A binder for this CheW-like domain-containing protein from Gammaproteobacteria has to cover a chemically mixed surface. Leucines, valines, prolines and a phenylalanine offer nonpolar packing, but they lie among acidic side chains and exposed backbone groups that need water or a polar partner. The starting design, a 70-residue minibinder, meets this surface mainly with its second and third helices.

Target sequence: MSSQSLDCYIIPSEPKPILLPVECVAEVVAQPVIDKLEKAPAKWMQGHVNWKGQRLPVMSYAGLLGTASDGKERPDPHLVVLNPIPNAARKAYSSLLCFGDIKRVTVEPNLEFGAPPQGGDRRYVEAVIKLGDKEFVVPKLTALSVAFAYF

Starting design: MDDDEDYERRVAVIDRAAEEAAGEVPDPREKFMLQFAKYYALQQLRKGMSEEEAVRRFREWLDEFRRSAQ

Computed backbone of the complex, before any changes:
């Protein structure tokens, strides 16, 4: 018997929550102060935030997928600061905006997979994982790093 | 600074083990599980495990996935 489990965050998103290994996340910041873009080139580009003396881009993952609900005020904003992607050419922090509580789970090797999200932009999805009767989206981090470069 | 370079070197050892495990024609599910197994090994490394032992744990994770997939 082996308890080989991977610690992950569950991050609220649409249409399914995001699942990320904890090593991908530098910090979770409640009630972030975001410098909004007045004329954003794309809906997923939320703006910038000052974090530990650095100016980071802020992205909506649901916006990037094309699955975000528009136009409504959302409670409990959180900033998920992402560590630099290990194999990226540049060591840059970045961030995701989400609404609601961020939770922890552990993931075992006997994973079940779900179908790719219907209507979502698959370029930004690595996998869909089933944990019990719930499904979670694993972002393709290398693709996110490319999207972050356009800020 | 030296810690960052040492950490990157240790991660590269795990990356190399993952490439060796992938073989020539990786199954998409196995390819994904390699990424999770790498993160699992990384978590063990950060907890103070040596590179050699972290690679061993990576292989155990992957073997367990392969057994459960049958």
């Amino acid at each position: 018997m082996s308890s080989q489990s991977l610690d992950c965050y569950i991050i609220p998103s649409e249409p399914k929550p995001i699942l990320l290994p904890v090593e991908c996340v530098a910090e979770v910041v409640a009630q972030p102060v975001i410098d909004k873009l007045e004329k954003a080139p794309a809906k997923w580009m939320q703006g910038h935030v000052n974090w530990k003396g650095q100016r980071l881009p802020v992205m909506s993952y649901a916006g990037l997928l094309g699955t975000a609900s528009d136009g409504k005020e959302r409670p409990d904003p959180h900033l998920v600061v992402l560590n630099p992607i290990p194999n990226a050419a540049r060591k840059a922090y970045s961030s995701l905006l989400c609404f609601g509580d961020i939770k922890r789970v552990t993931v075992e090797p006997n994973l079940e997979f779900g179908a790719p999200p219907q209507g979502g932009d698959r370029r930004y999805v690595e996998a869909v994982i089933k944990l019990g009767d719930k499904e979670f989206v694993v972002p393709k981090l290398t693709a996110l790093s490319v999207a972050f470069a356009y800020f | 600074m030296d810690d960052d370079e040492d950490y990157e070197r240790r991660v590269a050892v795990i990356d190399r083990a993952a490439e060796e495990a992938a073989g020539e024609v990786p199954d998409p599910r196995e390819k994904f599980m390699l990424q999770f197994a790498k993160y699992y090994a990384l978590q063990q490394l950060r907890k103070g495990m040596s590179e050699e032992e972290a690679v061993r744990r990576f292989r155990e994770w992957l073997d367990e996935f392969r057994r459960s997939a049958q």

All structures and binding effects here are computed, not measured. Mutations are always in the binder, and the residues they touch are the target's. Each round is compared with the working design, the best one so far.

Round 1 makes Q43G/W61F. Q43, in helix 2, packs against target L6, D7 and E23 and hydrogen-bonds to the D7 backbone. W61, in helix 3, lies against Q4, S5, L6, E108 and P109. The predicted effect is unfavorable for binding, and the starting design stays. No reliable complex emerges, perhaps because glycine gives up the side-chain hydrogen bond while phenylalanine covers less surface than tryptophan.

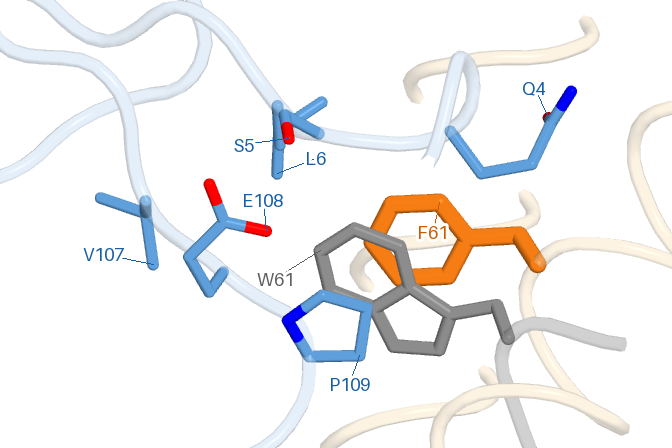
W61F near target Q4, L6 and P109, with the old side chain gray, the new one orange and target residues blue. The close-ups each come from a single predicted structure, whose polar contacts are dashed; the text counts only contacts that most of the models share.

Round 2 tries M33H/W61Y, changing the same tryptophan and a helix 2 methionine that touches target P109, L111 and F113. The computed call is worse. H33 loses P109, Y61 keeps only Q4 and P109, and binder F36 slips off L19 and V107. The more polar replacements may fill this nonpolar stretch less well.

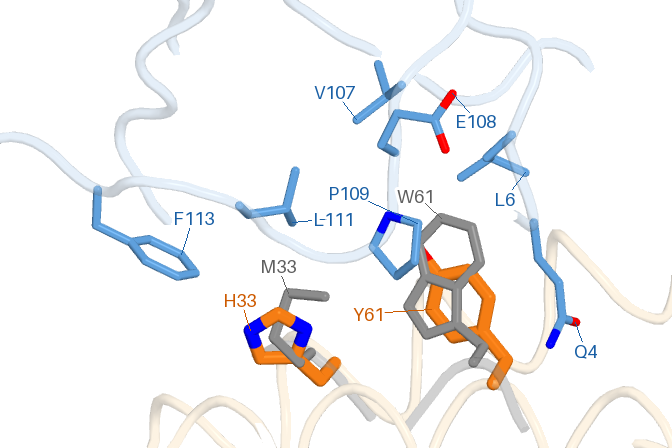
M33H/W61Y near target Q4, P109, L111 and F113.

Round 3 combines R29E/W61F. R29, early in helix 2, rests on target F113, while W61 spans the target's N-terminal segment and P109. With these mutations, the target is expected to find the binder a looser partner. The model cannot place it with confidence. W61F is shared with round 1, which casts suspicion on it without isolating it.

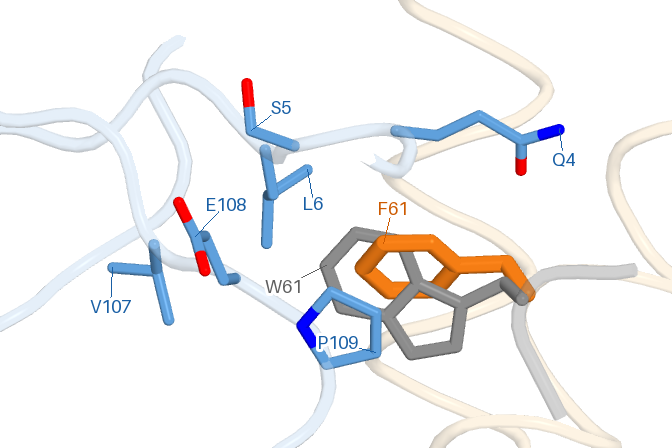
W61F beside target Q4, S5, L6 and P109.

Round 4 makes Q43K alone, replacing the amide that bonds to the target D7 backbone. Scored against the target, the variant shows a large predicted loss in affinity. It has no dependable pose. Lysine might seem suited to the acidic D7 and E23, but it cannot both donate and accept hydrogen bonds as glutamine does.

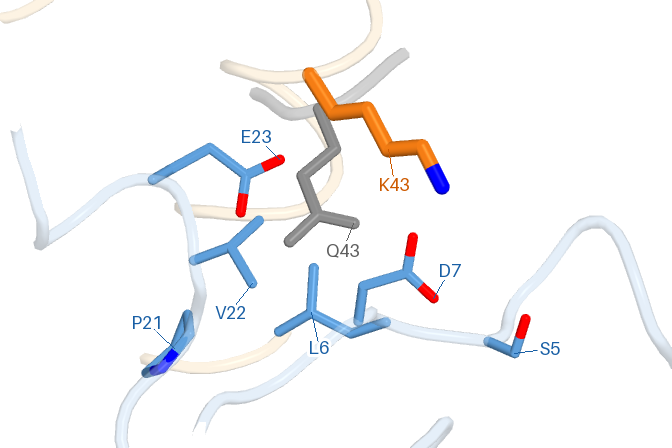
Q43K among target L6, D7 and E23.

Round 5 pairs R29E/F32V in helix 2. R29 touches target F113, and F32 spreads over F113, E126, A127, I129 and V138. Predicted affinity goes up, and this becomes the working design. E29 still rests on F113, while V32 keeps F113, E126 and V138. Lost contacts do not explain a gain, though a smaller side chain may let the helix seat more comfortably.

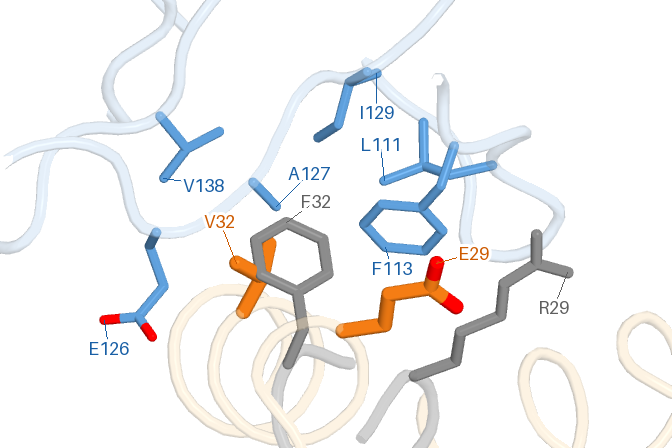
R29E/F32V facing target F113, E126, I129 and V138.

Round 6 tests Q43K in this new background, where Q43 hydrogen-bonds to target E23 as well as the D7 backbone. The binder is modelled to bind less readily. K43 forms a salt bridge with D7 but loses both hydrogen bonds and the packing on L6. Both lysine results suggest that a matching charge cannot replace the amide's fit.

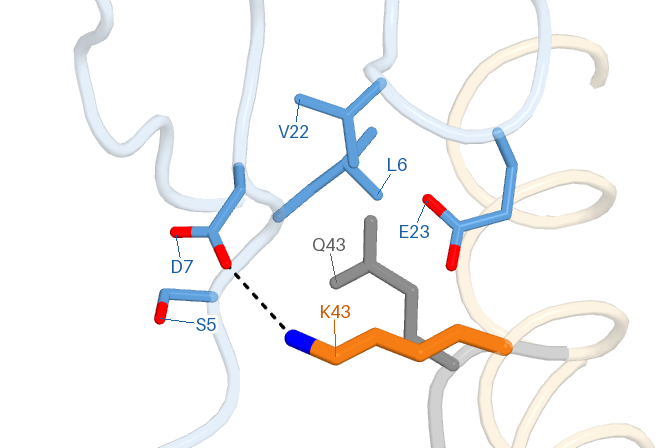
Q43K beside target S5, L6, D7 and E23.

Round 7 makes K31N, at a helix 2 lysine lying against target E126. The computed effect on binding is unfavorable. N31 hardly reaches E126, and binder V32 trades V138 for A127. A long, positive side chain probably suits this acidic neighbor better than a short, neutral one.

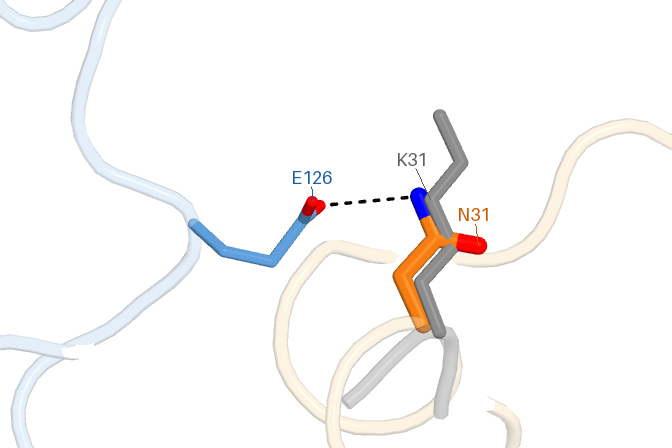
K31N next to target E126.

Round 8 tries E29D/V32F. E29 touches target F113, and V32 touches F113, E126 and V138. The prediction is far worse. D29 holds no lasting contact, while F32 regains A127 and I129. Aspartate may be too short and is a poorer helix former, though the restored ring may also contribute.

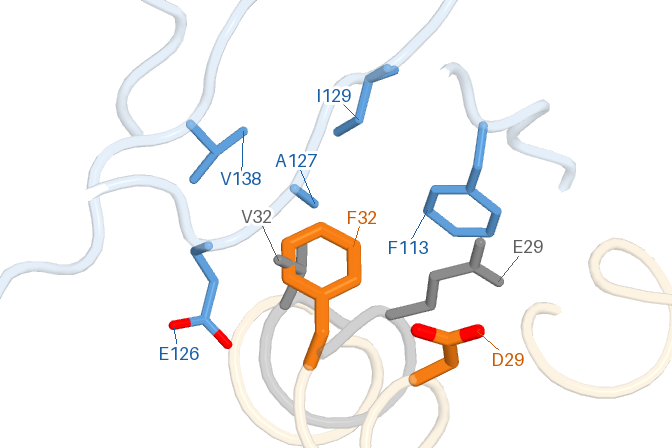
E29D/V32F near target F113, E126, A127 and I129.

Round 9 makes E29L/Y39P. E29 lies on target F113, and Y39, midway along helix 2, covers P21, E23 and C24. The target is predicted to find this a much looser partner. No credible pose results. Proline lacks the backbone NH that a helix needs, making it the likelier cause.

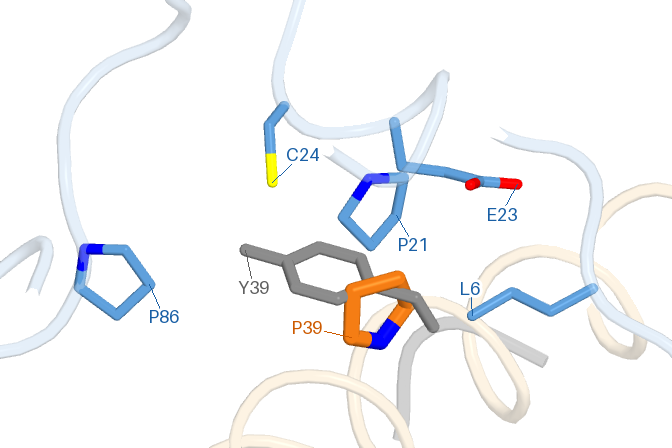
Y39P near target P21, E23 and C24.

Round 10 combines E29I/R46Y, changing the contact with target F113 and a late helix 2 arginine that salt-bridges E23. The variant shows a computed loss in affinity. I29 keeps F113, but binder M33 loses it, and Y46 only grazes E23. The missing charge pair is a plausible cause.

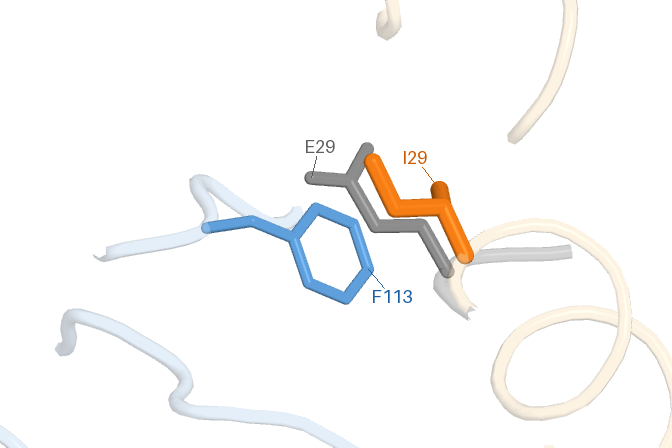
E29I against target F113.

Round 11 makes E8K/Q35L. E8, in helix 1, salt-bridges target K91, and Q35, in helix 2, only brushes L141. Predicted affinity rises, and both mutations enter the working design. K8 has no stable partner, but L35 packs against L141, and binder W61 gains a hydrogen bond to the Q4 backbone. Pairing leucine with leucine may outweigh the lost salt bridge, although neither mutation is tested alone.

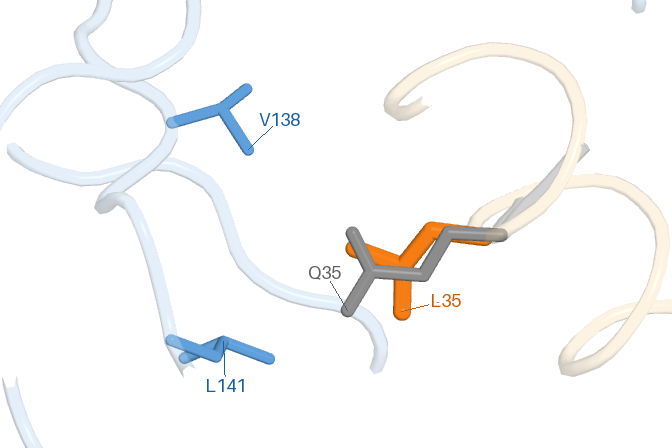
Q35L beside target V138 and L141.

Round 12 makes Y39G, removing the ring that covers target P21, E23 and C24. The binder is now expected to bind more readily, and the mutation is kept. G39 scarcely meets the target, but binder F36 gains C8 and binder L42 gains E23. The tyrosine may have held its neighbors away. Unlike proline, glycine frees that space while keeping the backbone NH.

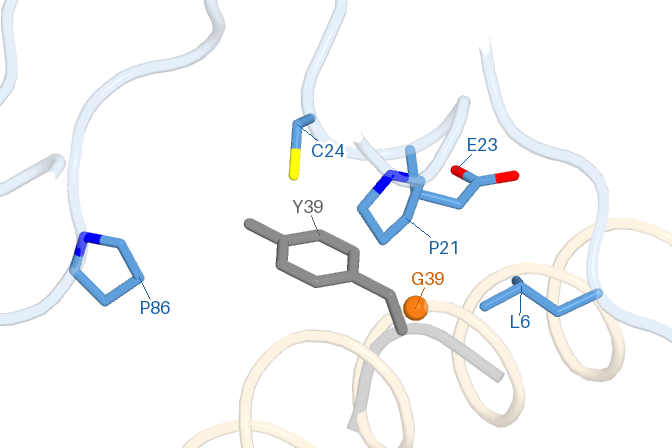
Y39G near target L6, P21, E23 and C24.

Round 13 pairs M33R/K38E in helix 2. M33 by now touches only target F113, and K38 skims P86. The modelled effect is favorable for binding, and the pair joins the working design. R33 and E38 make much the same contacts, so these do not explain the gain. In helix 1, however, binder D4 now hydrogen-bonds to Y93 and binder Y7 packs on N83, suggesting an indirect shift.

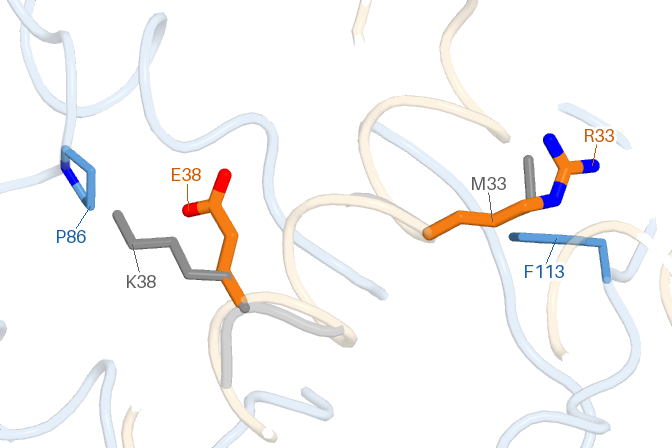
M33R/K38E with target F113 and P86.

Round 14 tries D6E/E64A. D6, in helix 1, has no persistent target contact, and E64, in helix 3, touches P109. The computed verdict is worse. E6 remains unengaged and A64 still touches P109. Helix 1 loses Y93 and N83 while other contacts appear, leaving no clear local cause.

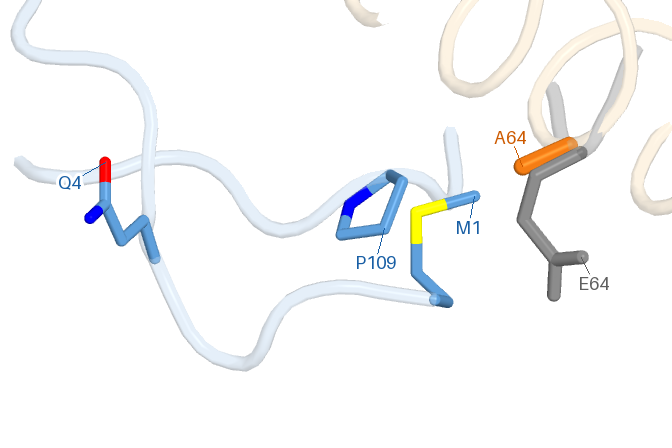
E64A near target M1, Q4 and P109.

Round 15 makes F36L/L42I in helix 2. F36 nestles among target L6, C8, L19, P21, L111, I129 and V138, and L42 touches E23. The target is expected to find this a looser partner. I42 keeps E23, but L36 reaches only L6 and P21. Leucine probably underfills the hydrophobic patch.

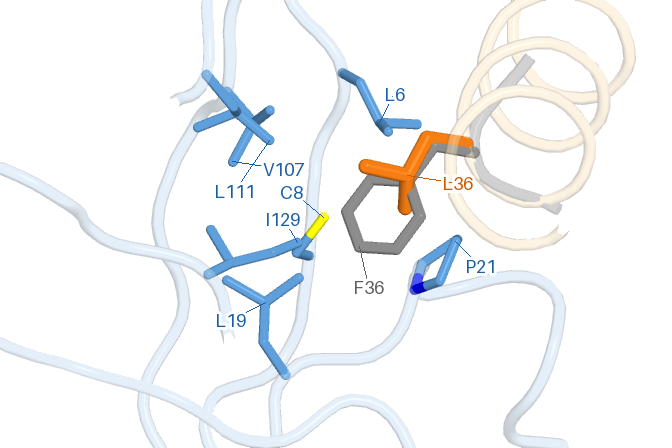
F36L among target L6, C8, L19, P21, L111 and I129.

Round 16 combines E29Y/L42V, at the residues touching target F113 and E23 respectively. The variant registers a predicted loss in affinity. Y29 keeps F113 and adds A127 and a hydrogen bond to the G114 backbone, while V42 keeps E23. Helix 1 again loses Y93 and N83. Valine's weaker helix preference may matter, but the local contacts do not account for the result.

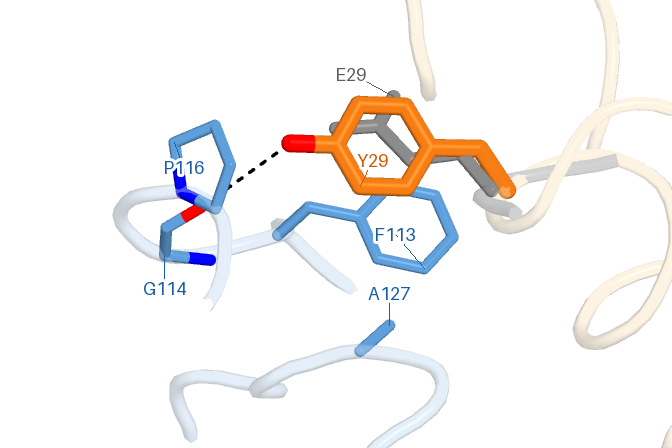
E29Y near target F113, G114 and A127.

Round 17 makes R46W alone, replacing the arginine that packs on and salt-bridges target E23. Predicted affinity goes down. W46 still packs on E23 but cannot pair with its charge, and the same helix 1 contacts disappear. Together with R46Y, this suggests that an aromatic ring is a poor substitute for the positive charge.

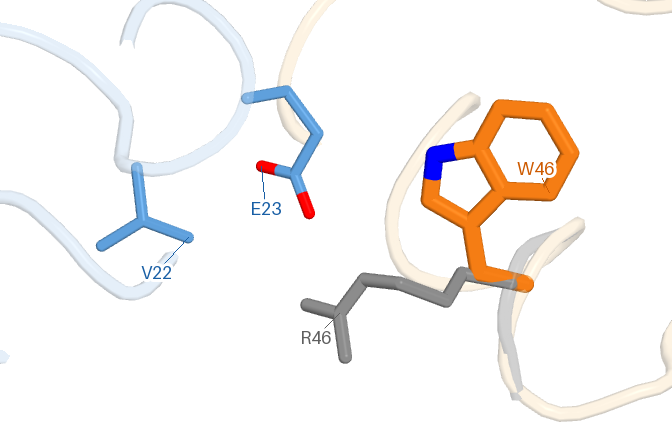
R46W beside target V22 and E23.

The best design overall comes from round 13 and carries E8K/R29E/F32V/M33R/Q35L/K38E/Y39G. It is predicted to bind far better than the start, with a confidently modelled interface.

Final design: MDDDEDYKRRVAVIDRAAEEAAGEVPDPEEKVRLLFAEGYALQQLRKGMSEEEAVRRFREWLDEFRRSAQ

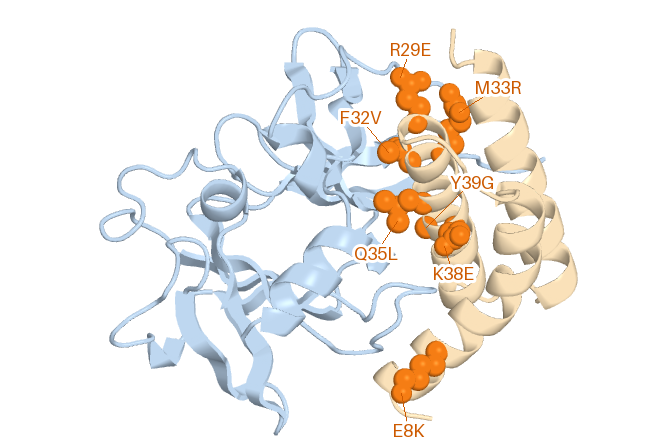
The whole final complex, with the target pale blue, the binder pale orange and side chains that differ from the start as orange spheres.

For this target, the predictions favor a nonpolar center with well-placed polar groups around it. Binder F36 supplies a large ring for the patch around target L19, P21 and L111, and binder W61 reaches from Q4 to P109. Around them, the best design uses a leucine at 35 against L141, a compact valine at 32, and glycine at 39, where removing bulk helps on its own. Binder E29, R33 and F65 cover target F113.

The clearest polar preferences are glutamine at binder position 43 for the target backbone around D7, arginine at 46 for E23, and lysine at 31 beside E126. Helix 1 adds contacts from binder D4, Y7 and R10, though those of D4 and Y7 are easily lost. The predictions argue against lysine at 43, asparagine at 31 and aromatics at 46. On the evidence of paired mutations only, they also disfavor smaller side chains at 36 or 61, proline within helix 2, and aspartate at 29 combined with phenylalanine at 32.